Designing a minibinder against a Chloropicon thioredoxin domain-containing protein

The surface covered by the binder consists of two helical stretches and neighbouring loops on a thioredoxin domain-containing protein from Chloropicon. Leucines, alanines and aromatic side chains form a largely nonpolar patch, with charged residues around it.

Target sequence: MRAPFVFPFLGGRFGKGQGRERPAPSSRGASARQLAIALADDSRCTLLSFYSPNCKLCGRIGHQVEELVEEQESHWLNLVRLNVEDEIWTPEVSYYSISYVPCLLLLDRKNRARAKSGVPKSQKVVEESLHDMLVEGRKRFGRKRASG

Starting binder, 67 residues: NEELEKEIDETRATAKKLFKEIAERILKLEAEGKLTEEESLSIVEKFTFHAIKMFEGLSEVKELMNQ

This is the structural model for those sequences.
Amino acid sequence: MRAPFVFPFLGGRFGKGQGRERPAPSSRGASARQLAIALADDSRCTLLSFYSPNCKLCGRIGHQVEELVEEQESHWLNLVRLNVEDEIWTPEVSYYSISYVPCLLLLDRKNRARAKSGVPKSQKVVEESLHDMLVEGRKRFGRKRASG
Amino acid sequence: NEELEKEIDETRATAKKLFKEIAERILKLEAEGKLTEEESLSIVEKFTFHAIKMFEGLSEVKELMNQ
Repeated sequence: MRAPFVFPFLGGRFGKGQGRERPAPSSRGASARQLAIALADDSRCTLLSFYSPNCKLCGRIGHQVEELVEEQESHWLNLVRLNVEDEIWTPEVSYYSISYVPCLLLLDRKNRARAKSGVPKSQKVVEESLHDMLVEGRKRFGRKRASG
Repeated sequence: NEELEKEIDETRATAKKLFKEIAERILKLEAEGKLTEEESLSIVEKFTFHAIKMFEGLSEVKELMNQ
């Protein structure tokens, strides 16, 4: 079992925005639209999926998350993908204390963070976290309760 | 306490409505060619991040009231 590389010094790794990765305008645009729509939406929860293009596990997990949400969860859940290498997202990365990728964060309909996936020790661990977040999230936050 | 909790919930609902209107207007200006894609995205994200902080702040007030 291998521990992921967590670099204490790299707390600023994403914050500088320096380097070879140049965010694509359409990718940034899609994420910005997804986030704004999700935060304005009173009827659905939001799953924030933090990723890096330089992360192979992020690629596999991201594909699985997109398919699952589109096919089975879109009636209660908005999906927003945020590239941590894009400096436009530095405020969100800092605010939610995102120090590893892939990282999944569930917001309820009032946009409060309710669950965050743990350190991604393996693909199986992340898949189990995703499953548990979706099952529990749908039960607790996926339907509007009466009264109110 | 009950009255304050109700006011916080109403404030959150109003803020979401206003945020939605603002975001929609900015994206409409982009569609009309009055803003570039990069301009509109930068503005929308700034409002979005401030909205995130405001909604969290409102939730924190409710939690402190229950202490």

All structures and binding effects here are computed, and none of these binders has been made or measured.

The binder meets the target with two helices. Each variant adds one mutation to the working design, meaning the best design so far, which at first is the starting binder. A mutation is carried forward only where stated.

What does L41K, in binder helix 2, do to binding?

Result: Predicted binding is greatly reduced. The binder's Leu41 rests against target Gly29 and Ala32, whereas the lysine variant cannot be placed reliably. These small, uncharged neighbours probably offer nothing to compensate a long, positive side chain.

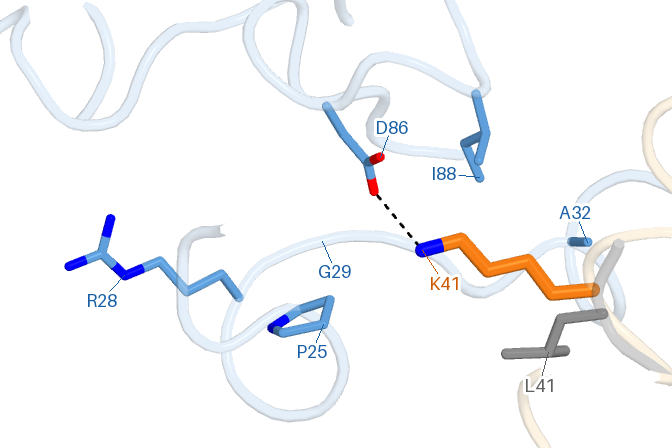
L41K is shown with the old side chain in gray, the new one in orange, and target residues including Arg28, Gly29 and Ala32 in blue. Each close-up shows one of several predicted models, with close polar atoms joined by dashes; only those that persist from model to model count as bonds in the text.

How does L41M fare at the same position?

Result: It is predicted to diminish binding. Methionine is nonpolar like leucine, but no dependable bound arrangement replaces the packing on target Gly29 and Ala32. Hydrophobic character alone appears insufficient, and the extra length may be a liability.

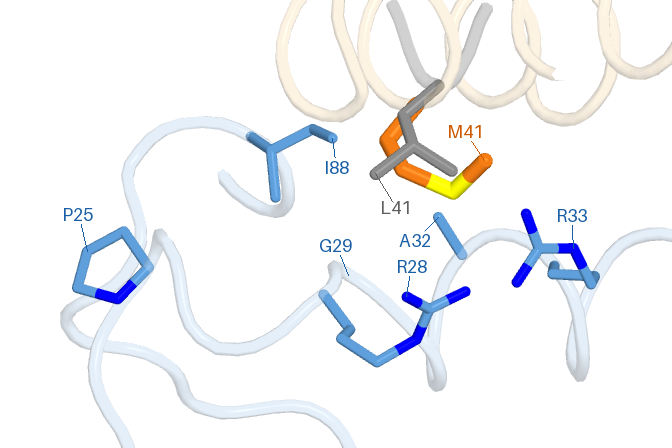
L41M is shown with target Arg28, Gly29, Ala32 and Arg33.

What follows from E37F, in helix 2?

Result: Predicted binding is reduced. The binder's Glu37 only grazes target Pro25, Ser26 and Gly29, and the variant's placement is uncertain. This edge of the site may have no pocket to shelter an aromatic ring.

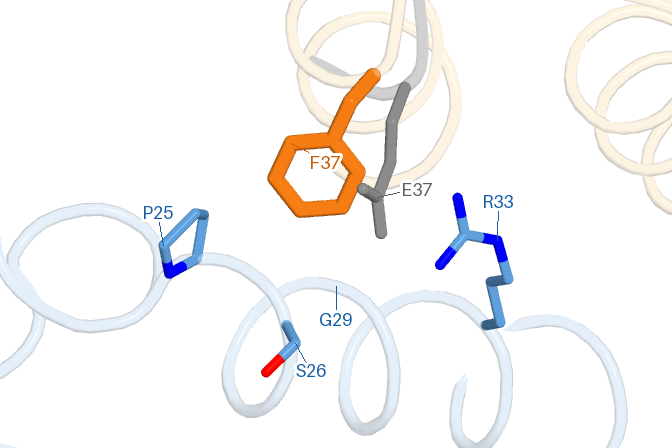
E37F appears beside target Pro25, Ser26, Gly29 and Arg33.

How does E45H, which removes a negative charge from helix 2, affect binding?

Result: The mutation is predicted to diminish binding. The binder's Glu45 lies against target Ile88 and Trp89, close to the similarly charged Glu92. Removing that repulsion might seem useful, but the histidine variant has no trustworthy bound structure, so the loss goes unexplained.

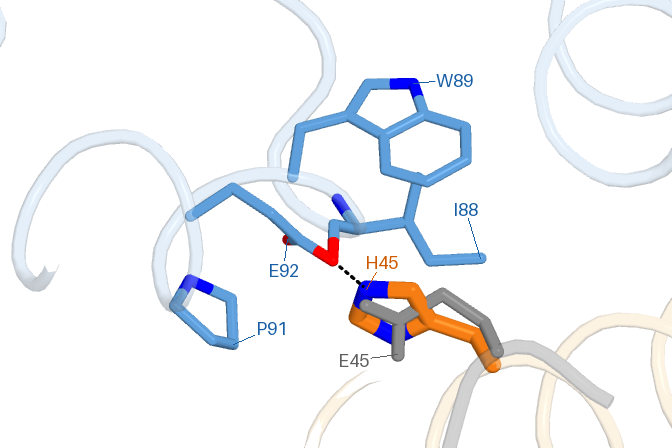
E45H is drawn with target Ile88, Trp89, Pro91 and Glu92.

What happens with S59P, late in helix 2?

Result: Predicted binding is reduced. The binder's Ser59 touches target Arg112, while the proline's contacts cannot be assigned. Proline lacks the backbone hydrogen used in helical hydrogen bonds and may distort this stretch.

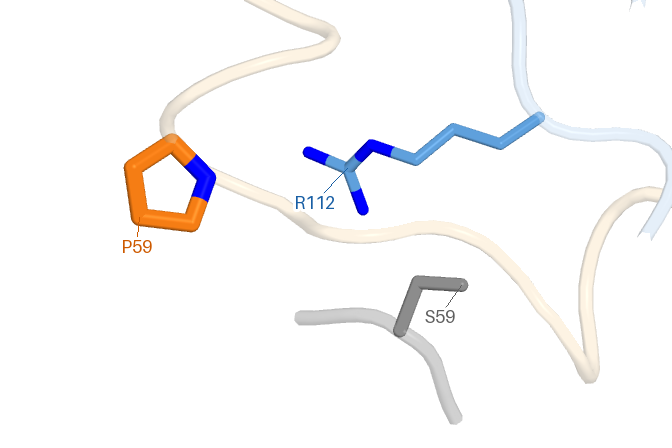
S59P is overlaid on the earlier design's pose, next to target Arg112.

What is the effect of F55Q, in helix 2?

Result: It is predicted to diminish binding sharply. The binder's Phe55 leans on target Asn111, and with glutamine the binder's position becomes unclear. A flexible polar amide probably cannot replace the ring's broad packing surface.

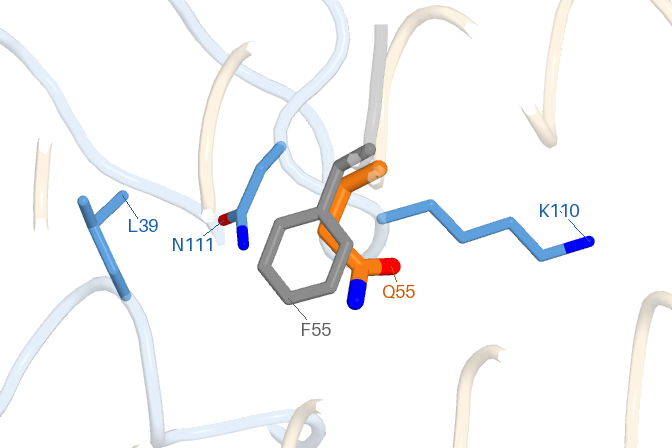
F55Q is shown near target Leu39, Lys110 and Asn111.

How does binding respond to T48M, midway along helix 2?

Result: Predicted binding is reduced. The binder's Thr48 sits against target Leu35 and Leu39, but methionine yields no reliable complex. Its chemistry suits leucines, so the likelier trouble is a lack of room.

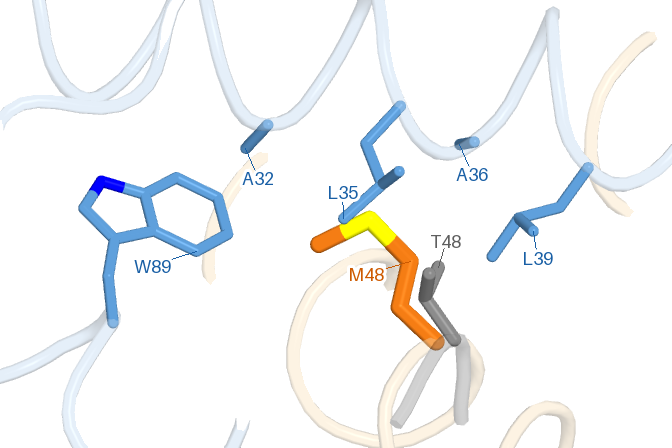
T48M appears among target Leu35, Ala36, Leu39 and Trp89.

What does T48W do at that position?

Result: Predicted binding is greatly reduced. Threonine's fit against target Leu35 and Leu39 gives way to an uncertain placement. Tryptophan is bulkier than methionine and fares worse, which supports the idea that space is tight.

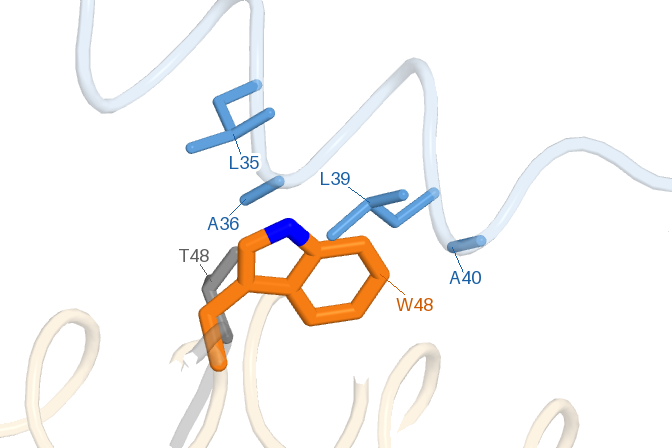
T48W is overlaid on the earlier design's pose, with target Leu35, Ala36, Leu39 and Ala40.

What comes of S40A, in helix 2?

Result: This mutation is predicted to boost binding, and it joins the working design. Neither serine nor alanine here keeps a steady contact with the target. Elsewhere, binder Lys16 loses a hydrogen bond to the backbone of target Arg109, and binder Leu41 stops packing against target Ala32. The contacts do not explain the gain, though alanine's preference for helices may steady the binder.

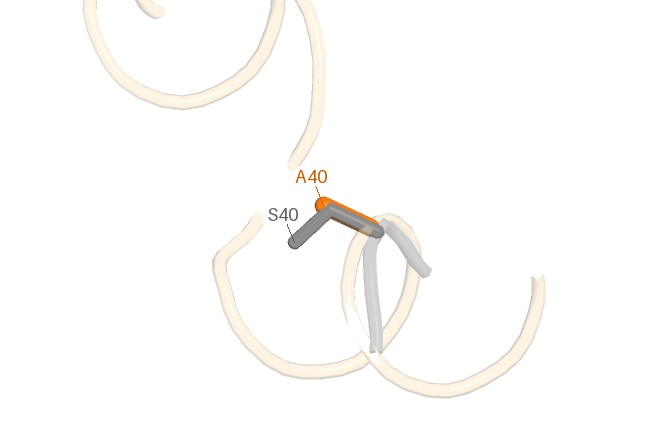
S40A is shown with no target residue near enough to draw.

How does L27I, in helix 1, compare with the working design?

Result: Predicted binding is reduced. Both isomers touch target Arg33. Binder Lys16 regains its hydrogen bond to the target's Arg109 backbone but loses contact with target Asp42. That trade gives no clear cause; isoleucine, branched close to the backbone, may suit the helix less well.

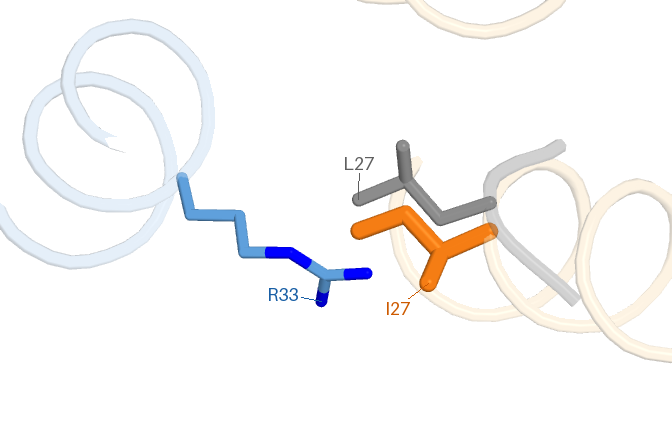
L27I is drawn beside target Arg33.

What happens when F49Y adds a hydroxyl to a ring in helix 2?

Result: The change is predicted to diminish binding severely. The binder's Phe49 nestles against target Pro91, Glu92 and Tyr95, whereas the tyrosine variant has no convincing fit. The hydroxyl may crowd this niche or be buried without a partner.

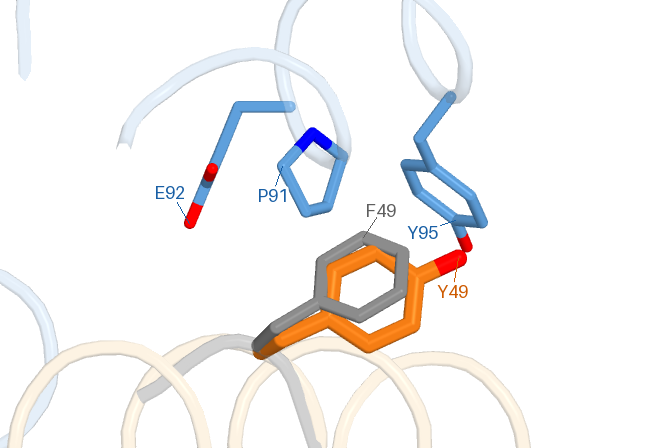
F49Y is overlaid on the earlier design's pose, with target Pro91, Glu92 and Tyr95.

How does S59V, in helix 2, fare?

Result: Predicted binding is much reduced. In the working design, Ser59 only brushes target Lys110 and Arg112, and valine's contacts are uncertain. Such light contact hardly explains the loss, although both valine and proline remove a hydroxyl near charged residues and are poor helix formers.

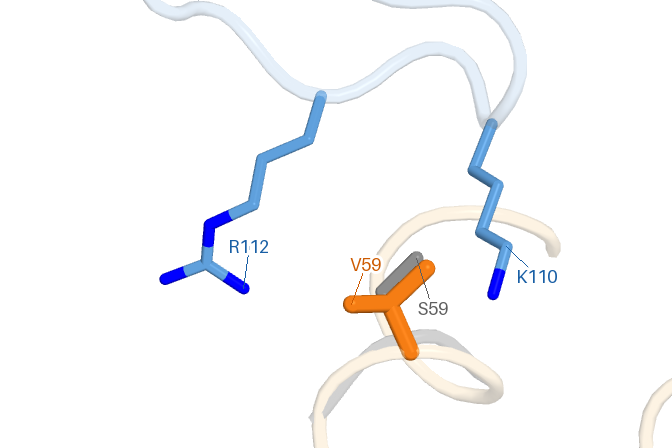
S59V appears with target Lys110 and Arg112.

What does E45R, a charge reversal in helix 2, do?

Result: It is predicted to diminish binding. Arginine keeps glutamate's packing on target Ile88 and Trp89, adds a hydrogen bond to the Ile88 backbone, and turns the repulsion with target Glu92 into a salt bridge. Binder Lys16 also recovers its bond to the target's Arg109 backbone. These apparently favorable contacts do not account for the outcome, a reminder that extra interactions need not make a better design.

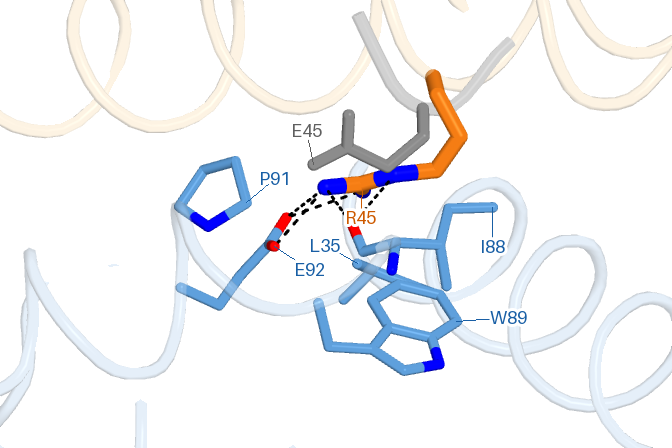
E45R is shown with target Ile88, Trp89, Pro91 and Glu92.

What follows when E30D shortens an acidic side chain in helix 1?

Result: Predicted binding is greatly reduced. The binder's Glu30, salt-bridged to target Arg33 at the start, only skims it in the working design. The aspartate variant cannot be positioned with confidence. Shorter reach or a less stable helix could be responsible, but the contacts do not settle it.

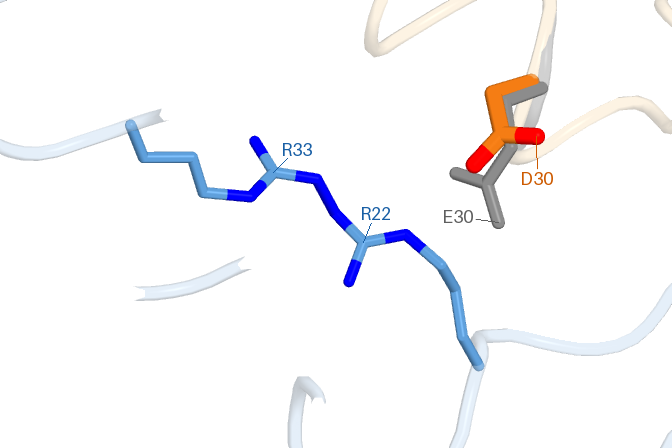
E30D is overlaid on the earlier design's pose, with target Arg22 and Arg33.

How does I52T, in helix 2, change binding?

Result: It is predicted to diminish binding steeply. The binder's Ile52 fits against target Leu39 and Tyr95, and threonine leaves the complex poorly defined. A smaller, more polar side chain probably covers this hydrophobic spot inadequately.

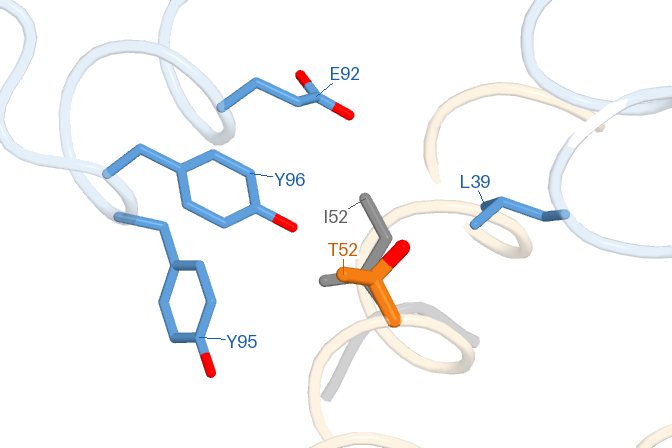
I52T is drawn with target Leu39, Glu92, Tyr95 and Tyr96.

What about I52M at the same position?

Result: Predicted binding is again greatly reduced. Methionine is nonpolar, yet no credible arrangement replaces isoleucine's packing on target Leu39 and Tyr95. Together, the two variants suggest that shape matters here as well as hydrophobicity.

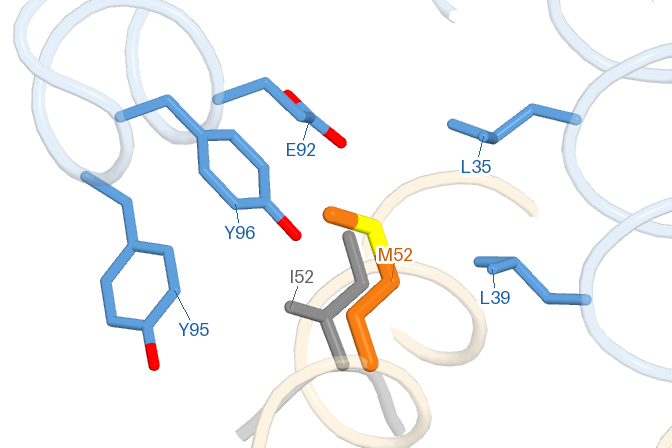
I52M appears among target Leu35, Leu39, Tyr95 and Tyr96.

What happens when T48S removes a methyl group from helix 2?

Result: Predicted binding is greatly improved, and T48S joins S40A in the working design. Threonine touches target Leu35 and Leu39, while serine touches only Leu35. Given the losses with methionine and tryptophan, a plausible reading is that a smaller side chain lets the helix settle more comfortably onto the target.

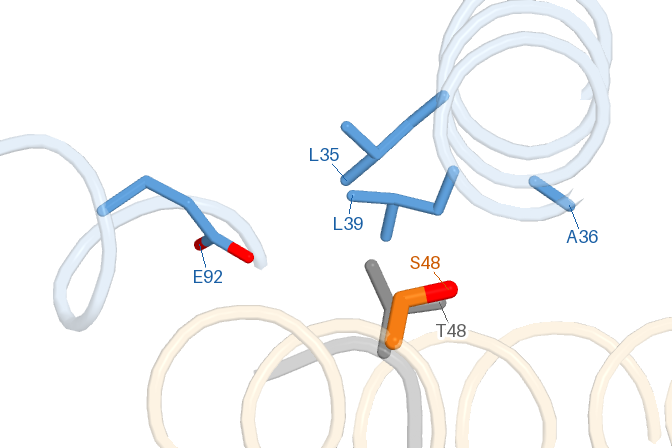
T48S is shown with target Leu35, Ala36, Leu39 and Glu92.

What is the effect of R12N, in helix 1?

Result: The mutation is predicted to diminish binding. The working design's Arg12 lies against target Lys110 despite their like charges. Asparagine keeps the contact, removes the repulsion and hydrogen-bonds to the Lys110 backbone. Binder Lys16 gains a bond to the target's Arg109 backbone, binder Ile52 reaches target Tyr96, and binder Lys62 no longer sits near Lys110's charge. However, binder Leu41 and Phe55 lose their packing on target Arg28 and Leu39, respectively, which may outweigh those gains.

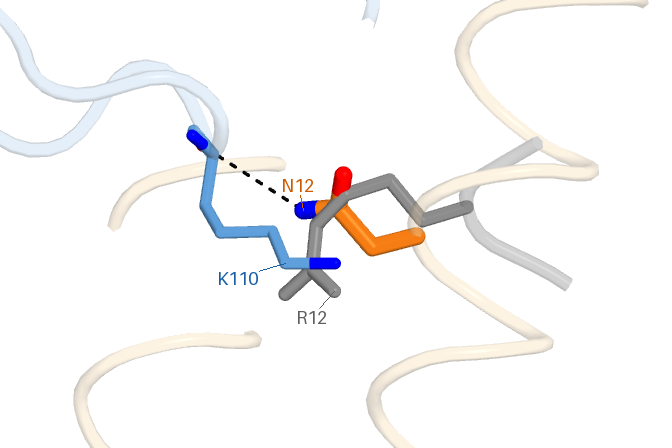
R12N is drawn beside target Lys110.

How does L41A, in helix 2, fare?

Result: It is predicted to boost binding and is kept. Leucine touches target Arg28 and Gly29, while alanine touches only Arg28. Binder Glu38 gains a salt bridge to Arg28, and binder Val44 and Glu45 gain packing on target Ala32 and Glu92, respectively. In exchange, binder Lys16 loses a hydrogen bond to the target's Asp41 backbone, and binder Phe55 leaves target Leu39. Since the longer lysine and methionine both fare poorly, less bulk here probably lets neighbouring residues approach the target.

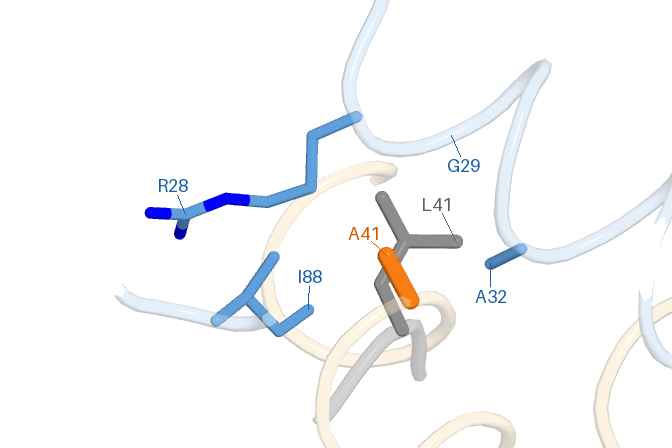
L41A appears with target Arg28, Gly29, Ala32 and Ile88.

The best design overall carries S40A, L41A and T48S. Its predicted binding is greatly improved over the start, and its interface is modelled with confidence.

Final sequence: NEELEKEIDETRATAKKLFKEIAERILKLEAEGKLTEEEAASIVEKFSFHAIKMFEGLSEVKELMNQ

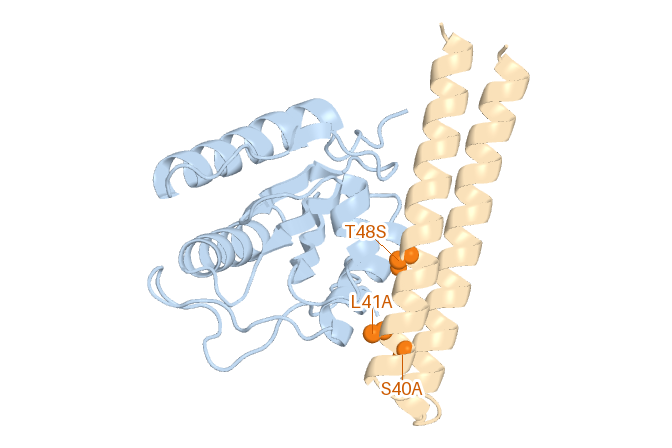
The whole final complex shows the target in pale blue and the binder in pale orange, with the side chains changed by S40A, L41A and T48S as orange spheres.

For this target, the predictions favor closely fitting nonpolar side chains on binder helix 2: Phe49 against target Pro91, Glu92 and Tyr95, Ile52 against target Leu39 and Tyr95, and Phe55 against target Asn111. Alongside these they favor small residues, with serine at binder position 48 and alanine at 41. Alanine is also preferred at binder position 40, which makes no steady target contact.

On helix 1, binder Phe19 covers target Ala36, Leu39 and Ala40, while binder Lys16 hydrogen-bonds to target Asn111 and the Leu39 backbone, though neither binder residue is varied here. Around the edge, the modelled complex pairs binder glutamates with target arginines: Glu30 with Arg33, Glu38 with Arg28, and Glu56 and Glu63 with Arg112.

The predictions disfavor bulk at binder positions 41 and 48, polar replacements at 52 and 55, phenylalanine at 37, and proline or valine at 59. Even the conservative L27I, E30D, F49Y and I52M reduce predicted binding. Binder Arg12 and Glu45 are also favored over the replacements tried, so a nearby like charge is not reason enough to change a residue.